The target is a bacterial thermonuclease family protein: MMFENVHEREYYLPRFRSWTYGLLLMISCVFFFQGYESCRASSDSDALFSVSVIKIIDGDTIEVKHLGKKLRVRLWGIDTPEWQQRFSHKAREFTRQHVQGRQVELQSKTWDKYGRLVALVEVGGRSLNEDLIMEGLAWVHIYYCKEPICREWRQLEKEARSARRGLWQDNKPVPPWKWKQSYR

The starting binder is a nanobody, numbered sequentially along its chain: QVQLQESGGGLVQAGGSLRLSCAASERTFNELYMGWFRQGPGKEREFAAAINWIVGNTYYADSVKGRFTISRDNDKNTVYLQMNSLKPDDTAVYYCAATNNSIKGFRDGRNKDNYWGQGTQVTVSS

Predicted complex (target, then binder):
Amino acid sequence: MMFENVHEREYYLPRFRSWTYGLLLMISCVFFFQGYESCRASSDSDALFSVSVIKIIDGDTIEVKHLGKKLRVRLWGIDTPEWQQRFSHKAREFTRQHVQGRQVELQSKTWDKYGRLVALVEVGGRSLNEDLIMEGLAWVHIYYCKEPICREWRQLEKEARSARRGLWQDNKPVPPWKWKQSYR
Amino acid sequence: QVQLQESGGGLVQAGGSLRLSCAASERTFNELYMGWFRQGPGKEREFAAAINWIVGNTYYADSVKGRFTISRDNDKNTVYLQMNSLKPDDTAVYYCAATNNSIKGFRDGRNKDNYWGQGTQVTVSS
Repeated sequence: MMFENVHEREYYLPRFRSWTYGLLLMISCVFFFQGYESCRASSDSDALFSVSVIKIIDGDTIEVKHLGKKLRVRLWGIDTPEWQQRFSHKAREFTRQHVQGRQVELQSKTWDKYGRLVALVEVGGRSLNEDLIMEGLAWVHIYYCKEPICREWRQLEKEARSARRGLWQDNKPVPPWKWKQSYR
Repeated sequence: QVQLQESGGGLVQAGGSLRLSCAASERTFNELYMGWFRQGPGKEREFAAAINWIVGNTYYADSVKGRFTISRDNDKNTVYLQMNSLKPDDTAVYYCAATNNSIKGFRDGRNKDNYWGQGTQVTVSS
């Protein structure tokens, strides 16, 4: 039900979406060189690549053009407010101002079940994921942020809370994943 | 093509107050942060204060925290720096700056996308 609005139509990725694309490249590398360790060290999930931003969906989701094709990118490890939550519009506007009219660099983490590329997003050498946390416009996701960088991000979130930035102006802000459960 | 115009500089006695203004000459909404840097005699330019244009969050260098207050008026595309309890060490050229990049890059002063004003002199006499 939540996925039936404009965002869900954009979850339907183009036919040439990349799961198979990335996998085929990795498989070819492994078989051809017989040096599995070398190929594994250069996996697609660690690759940085530049893309042009064409559309802002919300604070943690953008649409980009890569090799002539549209691609939905979900910011890894964080959640911005949901529709109707306070600060949802400000998070979207911050992301728009941060990336509009610019190229961004992506570090792929995974593909989700909706066909979005889940990634770290950099602009001018700085992390958009991190900047949203610092401004109090995103939560560090309690379930998905399980890497060493997440310790630093939780510290930044604590600092944003102490400074009462964005979301933290509210005494009892509701995390986006709890909001979804409450307001179906 | 943001053009930044500072005003409000001058001579003030130690312990006094001064308010700087910086107006953007055209509306530009690519800017995420506006703020102030300063360069004292024989020193490198250093960050003083910044404000997020969208949310209004503020950031200060340790040397000015508690004495300086940055604020904004979005309708006038203007930021202000209220400087209280001024000390001779605050003597500097104060530069307004704006960026469409991150606060970390802005504070470091290394952001190539920064727009800079011409600067306004603040002199604090003993």

All structures and binding effects here are model predictions, not experimental findings.

## Position 113

The binder's Asp113, in CDR3, makes no lasting contact with the target. Does Asp113→Glu favour or disfavour binding?

It is predicted to do neither, and the parent sequence stays. The longer side chain only grazes target Gly124, and binder Ile54 picks up target Phe94 to no evident benefit.

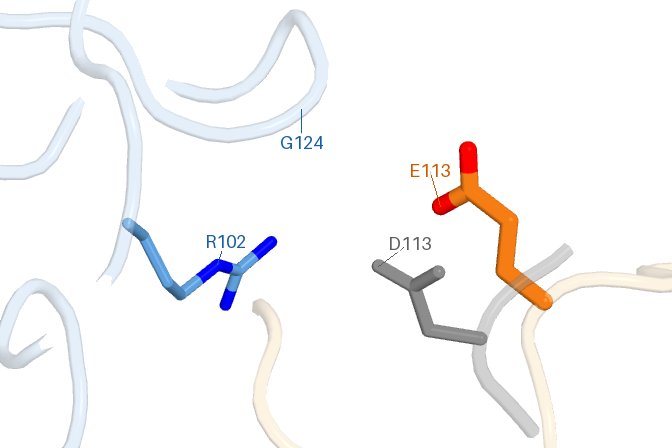
Asp113→Glu near target Arg102 and Gly124, with the old side chain gray, the new one orange and target residues blue. The close-ups each come from a single predicted structure, whose polar contacts are dashed; the description keeps to bonds found in a majority of the models.

## Position 113 again

If the binder carried Asp113→Lys at this same non-contacting position, would it bind more strongly?

No, predicted binding weakens, and Asp stays. The mutant has no reliable pose. Since Glu is tolerated, the reversed charge may be responsible, perhaps through repulsion from target Arg102.

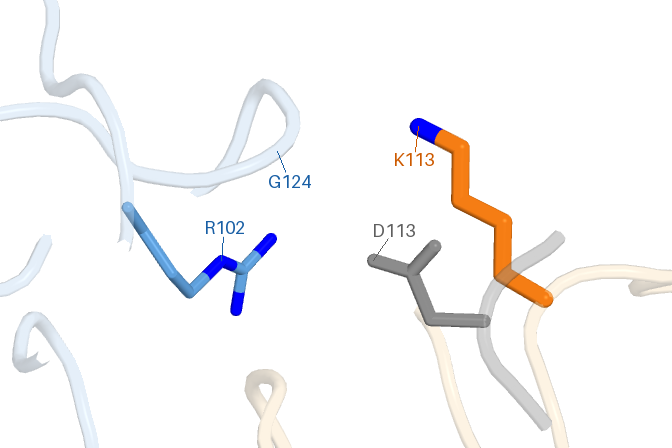
Asp113→Lys overlaid on the parent pose, with target Arg102 and Gly124.

## Positions 57 and 105

The binder's Asn57, in CDR2, hydrogen-bonds to the side chain and backbone of target Glu135 and rests against Arg165. Its Gly105, in CDR3, brushes target Arg126. Are Asn57→Tyr and Gly105→Trp worth making?

Probably not; predicted binding falls sharply, and both are dropped. No convincing complex emerges. Tyr may not fit where the small amide bonded, or Trp may distort CDR3.

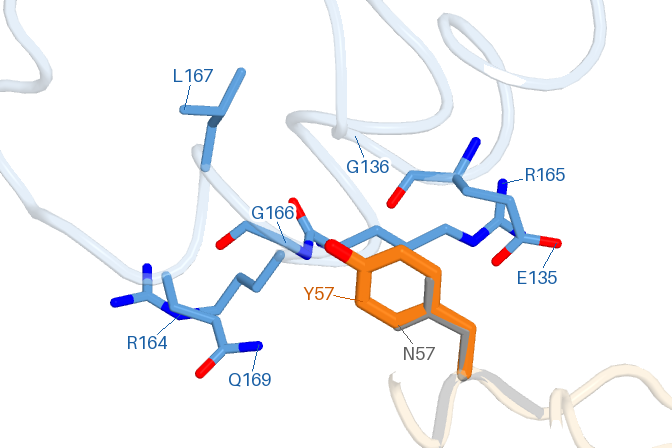
Asn57→Tyr overlaid on the parent pose, near target Glu135, Arg165 and Gly166.

## Positions 30, 32 and 52

In the binder's CDR1, Asn30 bonds through its backbone to target Gln97, and Leu32 lies against Gln97 and His98. In CDR2, Asn52 hydrogen-bonds to target Glu135. Do Asn30→His, Leu32→Ala and Asn52→His together favour binding?

They do, by prediction, and this mutant becomes the parent sequence. His30 and Ala32 touch the target only lightly, but His52 packs against target Phe94 and hydrogen-bonds to Gln97 and His98. A polar ring plausibly suits this partly aromatic helix face, though no mutation can be credited alone.

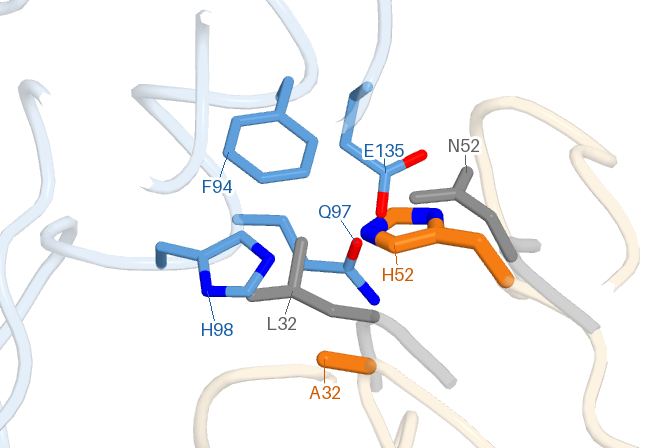
Asn52→His and Leu32→Ala with target Phe94, Gln97, His98 and Glu135.

## Positions 33, 57 and 59

The binder's Tyr33, Asn57 and Tyr59 all hydrogen-bond to target Glu135, and the latter two also contact Arg165. Would Tyr33→Phe, Asn57→Ala and Tyr59→Lys strengthen binding?

No, modelled binding is much weaker, and the parent sequence stands. The mutant cannot be placed with confidence. Phe and Ala lack side-chain hydrogen-bond donors, and Lys apparently cannot make up for the loss around Glu135.

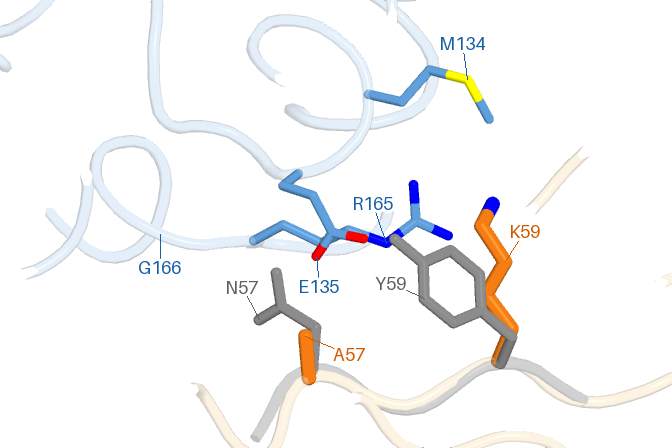
Asn57→Ala and Tyr59→Lys overlaid on the parent pose, with target Met134, Glu135, Arg165 and Gly166.

## Position 59

The binder's Tyr59 hydrogen-bonds to target Glu135 and leans on Arg165. Is Tyr59→Ile worthwhile by itself?

Probably not; a large loss of binding is predicted, so Tyr stays. The pose becomes uncertain. Short, branched and nonpolar, Ile likely lacks the reach and the donor group that Glu135 calls for.

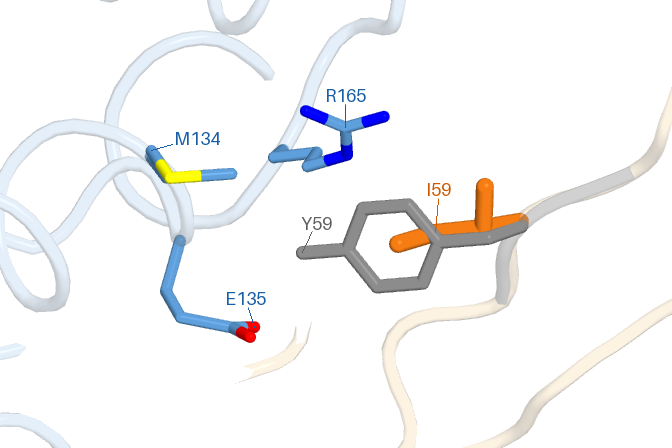
Tyr59→Ile overlaid on the parent pose, with target Met134, Glu135 and Arg165.

## Positions 54, 105 and 113

The binder's Ile54 sits against target Gln97, its Gly105 skims target Arg126, and its Asp113 has no steady partner. Do Ile54→Phe, Gly105→Val and Asp113→Asn favour or disfavour binding?

They strongly disfavour it in the model, and none is kept. Without a dependable pose, the cause is unclear. As with Trp earlier, replacing Gly105 may cost CDR3 a backbone shape it needs.

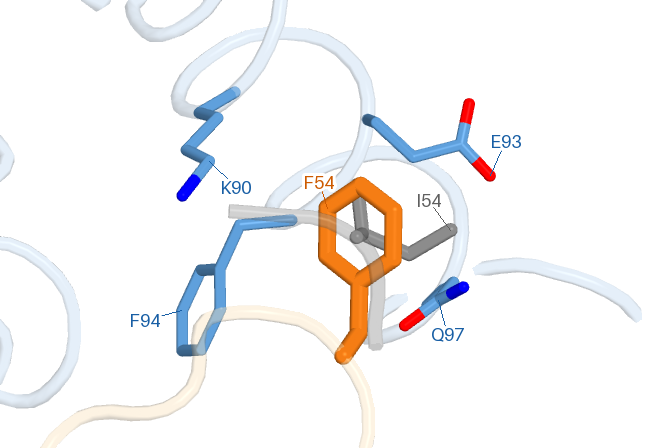
Ile54→Phe with target Lys90, Glu93, Phe94 and Gln97.

## Position 104

The binder's Lys104, in CDR3, forms a salt bridge with target Glu130 and packs against Met134. Would Lys104→Arg make binding stronger?

Yes, stronger binding is predicted, and Arg104 joins the parent sequence. It keeps those contacts and also pairs with target Glu152, probably because its broad guanidinium group spans the acids more readily. Elsewhere, binder His30 bonds to the backbone of target Gln100, and binder Tyr33 meets target His98.

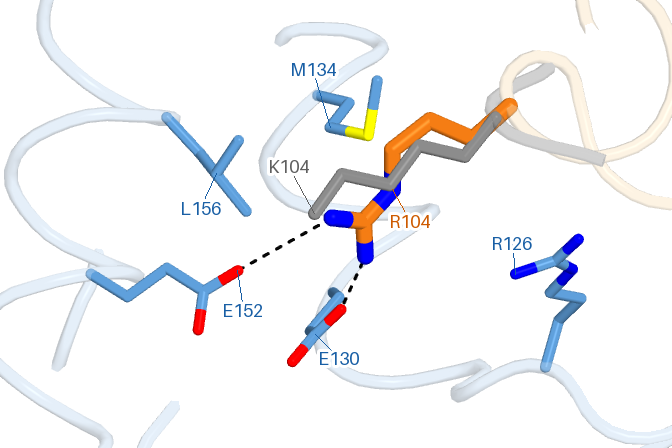
Lys104→Arg with target Glu130, Met134 and Glu152.

## Positions 55 and 59

In the binder's CDR2, Val55 contacts target Phe94 and Leu137, while Tyr59 bonds to target Glu135 and touches Arg165. Are Val55→Ile and Tyr59→Arg worth it?

Probably, yes. A gain in binding is predicted, and both carry forward. Ile55 extends its packing to target Lys90. Arg59 forms a salt bridge with Glu135 and bonds to the backbone of target Met134, though it lies near the like-charged Arg165, and binder Ile103 loses touch with Met134. Fuller packing, charge pairing or both may explain the gain.

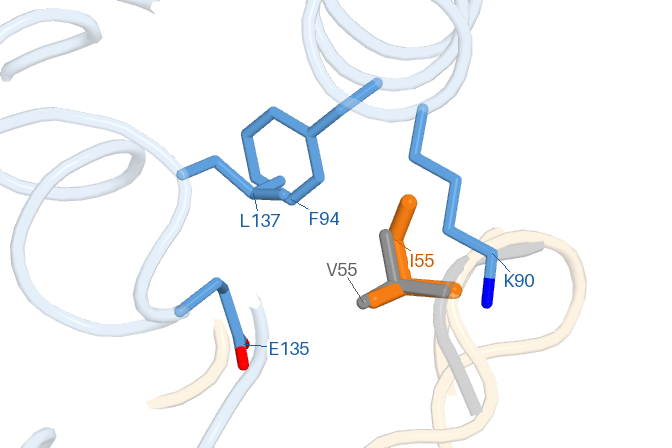
Val55→Ile with target Lys90, Phe94, Glu135 and Leu137.

## Positions 32, 52 and 55

The binder's Ala32 rests on target Gln97 and His98, its His52 engages target Phe94 and His98, and its Ile55 contacts target Lys90, Phe94 and Leu137. Do Ala32→Leu, His52→Ser and Ile55→Val favour binding?

They are predicted to disfavour it, so the parent sequence is unchanged. Ser52 merely grazes target Glu135, Val55 retains only Leu137, and binder Phe29 loses target Arg96 and Gln97. Binder Leu32 and Ile54 now reach Phe94, but apparently cannot compensate.

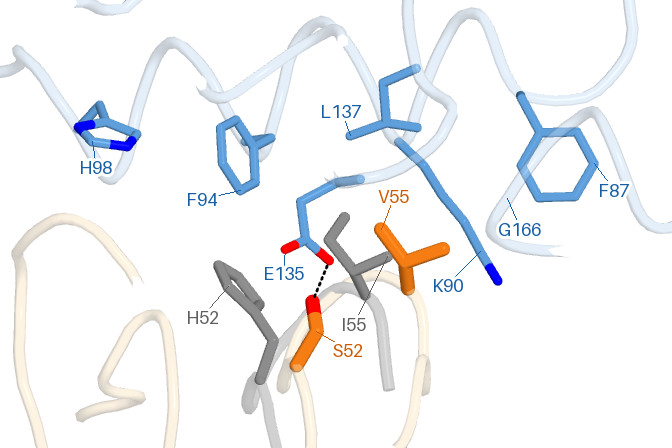
Ile55→Val and His52→Ser with target Lys90, Phe94, His98, Glu135 and Leu137.

## Positions 55 and 57

The binder's Ile55 covers target Lys90, Phe94 and Leu137, and its Asn57 holds target Glu135 and touches Arg165. With Ile55→Val and Asn57→Ser, would binding strengthen?

No, it is expected to weaken greatly, and neither is kept. Val55 touches only Phe94. Ser57 still bonds to the Glu135 side chain but loses its backbone and Arg165. Both replacements seem too short, though their effects cannot be separated.

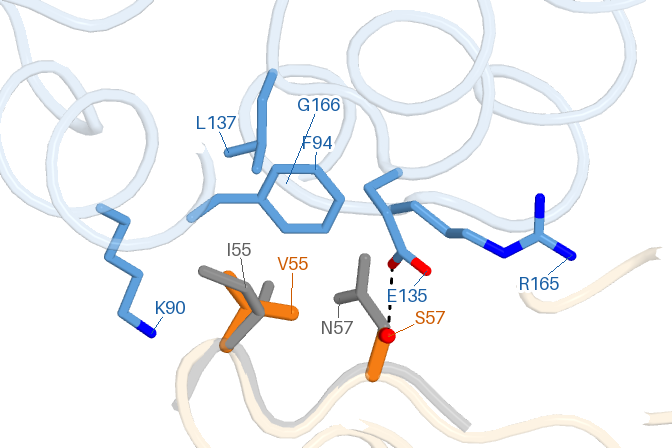
Ile55→Val and Asn57→Ser with target Lys90, Phe94, Glu135, Leu137 and Arg165.

## Positions 32 and 53

The binder's Ala32 lies against target Gln97 and His98, while its Trp53 makes no consistent contact. Are Ala32→Leu and Trp53→Arg worth making?

Not for binding; little change is expected, and the parent sequence stays. Leu32 keeps the same partners, and Arg53 brushes Gln97. Binder Phe29 again loses its contacts, perhaps offset by binder Asn101 packing against target Gly124 and binder Ser102 bonding to target Asp131.

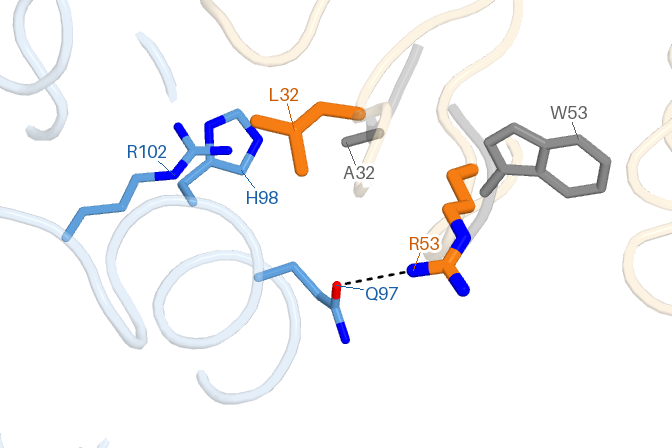
Ala32→Leu and Trp53→Arg with target Gln97, His98 and Arg102.

## Positions 57 and 102

The binder's Asn57 bonds to target Glu135 and contacts Arg165, and its Ser102 sits against target Arg126. Do Asn57→Pro and Ser102→Val favour or disfavour binding?

They heavily disfavour predicted binding and are discarded. No trustworthy pose results. Pro cannot donate hydrogen bonds and may bend CDR2, although Val102 could share the blame.

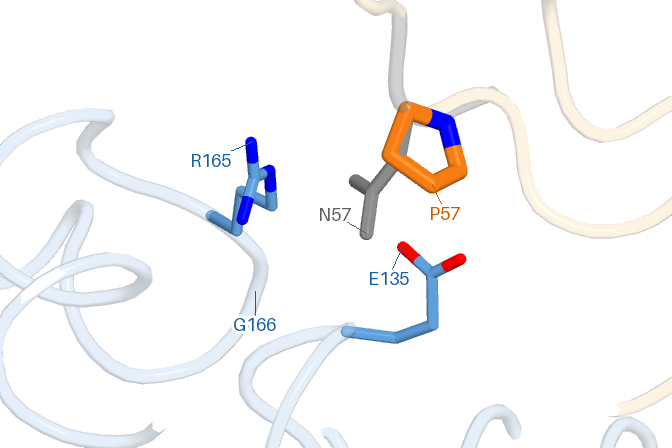
Asn57→Pro overlaid on the parent pose, with target Glu135, Arg165 and Gly166.

## Positions 30, 32 and 59

The binder's His30 bonds to the backbone of target Gln97 and Gln100 and touches Arg102. Its Ala32 contacts target Gln97 and His98, and its Arg59 pairs with target Glu135. Would His30→Asn, Ala32→Leu and Arg59→Tyr strengthen binding?

No, computed binding weakens, and the parent sequence remains. Asn30 finds no stable partner, Leu32 keeps Ala's partners, and binder Phe29 disengages. Tyr59 hydrogen-bonds to Glu135 without the salt bridge. The weaker CDR1 grip and lost charge pair may both contribute.

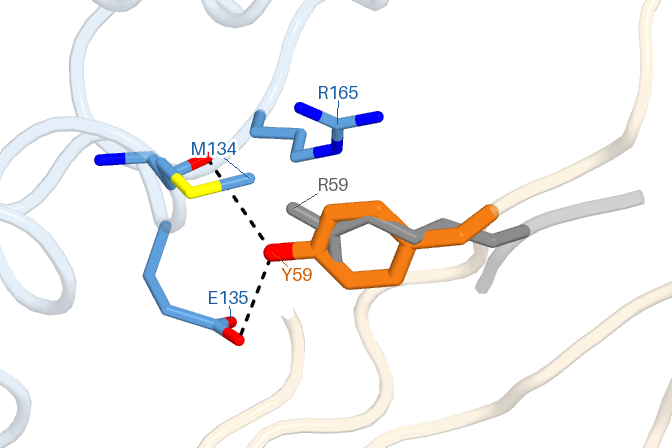
Arg59→Tyr with target Met134, Glu135 and Arg165.

## Position 32

The binder's Ala32 nestles against target Gln97 and His98. Is Ala32→His worth it?

Probably not; predicted binding drops steeply, so Ala stays. His32 touches the same residues, but binder Phe29 stops packing against target Arg96 and Gln97, and binder His30 loses its bond to Gln97. The rigid, polar ring may displace CDR1 in a way that the more flexible Leu does not.

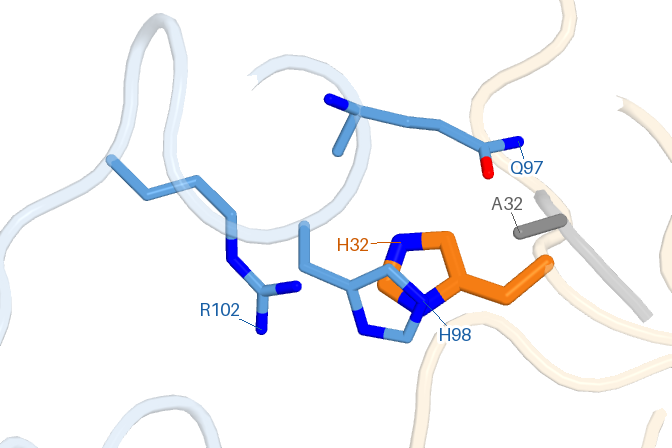
Ala32→His with target Gln97, His98 and Arg102.

## The resulting design

The best design carries Asn30→His, Leu32→Ala, Asn52→His, Val55→Ile, Tyr59→Arg and Lys104→Arg. It is predicted to bind far better than the starting nanobody, with moderate confidence in the modelled interface.

Its sequence is: QVQLQESGGGLVQAGGSLRLSCAASERTFHEAYMGWFRQGPGKEREFAAAIHWIIGNTRYADSVKGRFTISRDNDKNTVYLQMNSLKPDDTAVYYCAATNNSIRGFRDGRNKDNYWGQGTQVTVSS

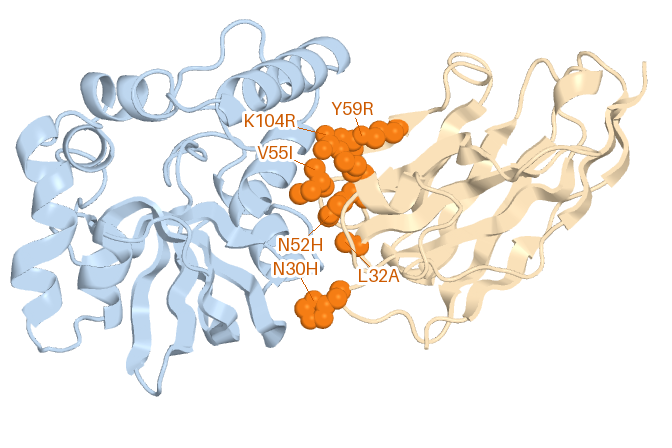
The final complex, with the target pale blue, the binder pale orange and side chains that differ from the start as orange spheres.

## What this target wants

The predictions favour hydrogen-bond donors around target Glu135, supplied by binder Tyr33, Asn57 and Arg59. They also favour Arg at binder position 104, bridging target Glu130 and Glu152.

Along the target helix from Lys90 to His98, the preferred combination is a nonpolar Ile55, a polar ring at His52 and a small Ala32, with binder Phe29 and His30 holding Gln97 and its neighbours. Much of this support comes from mutations made together.

The predictions argue against His at binder position 32, Ile at 59 and Lys at 113. Every mutant replacing binder Asn57 or Gly105 also fares far worse in the model, though always alongside other mutations, so both are best left alone.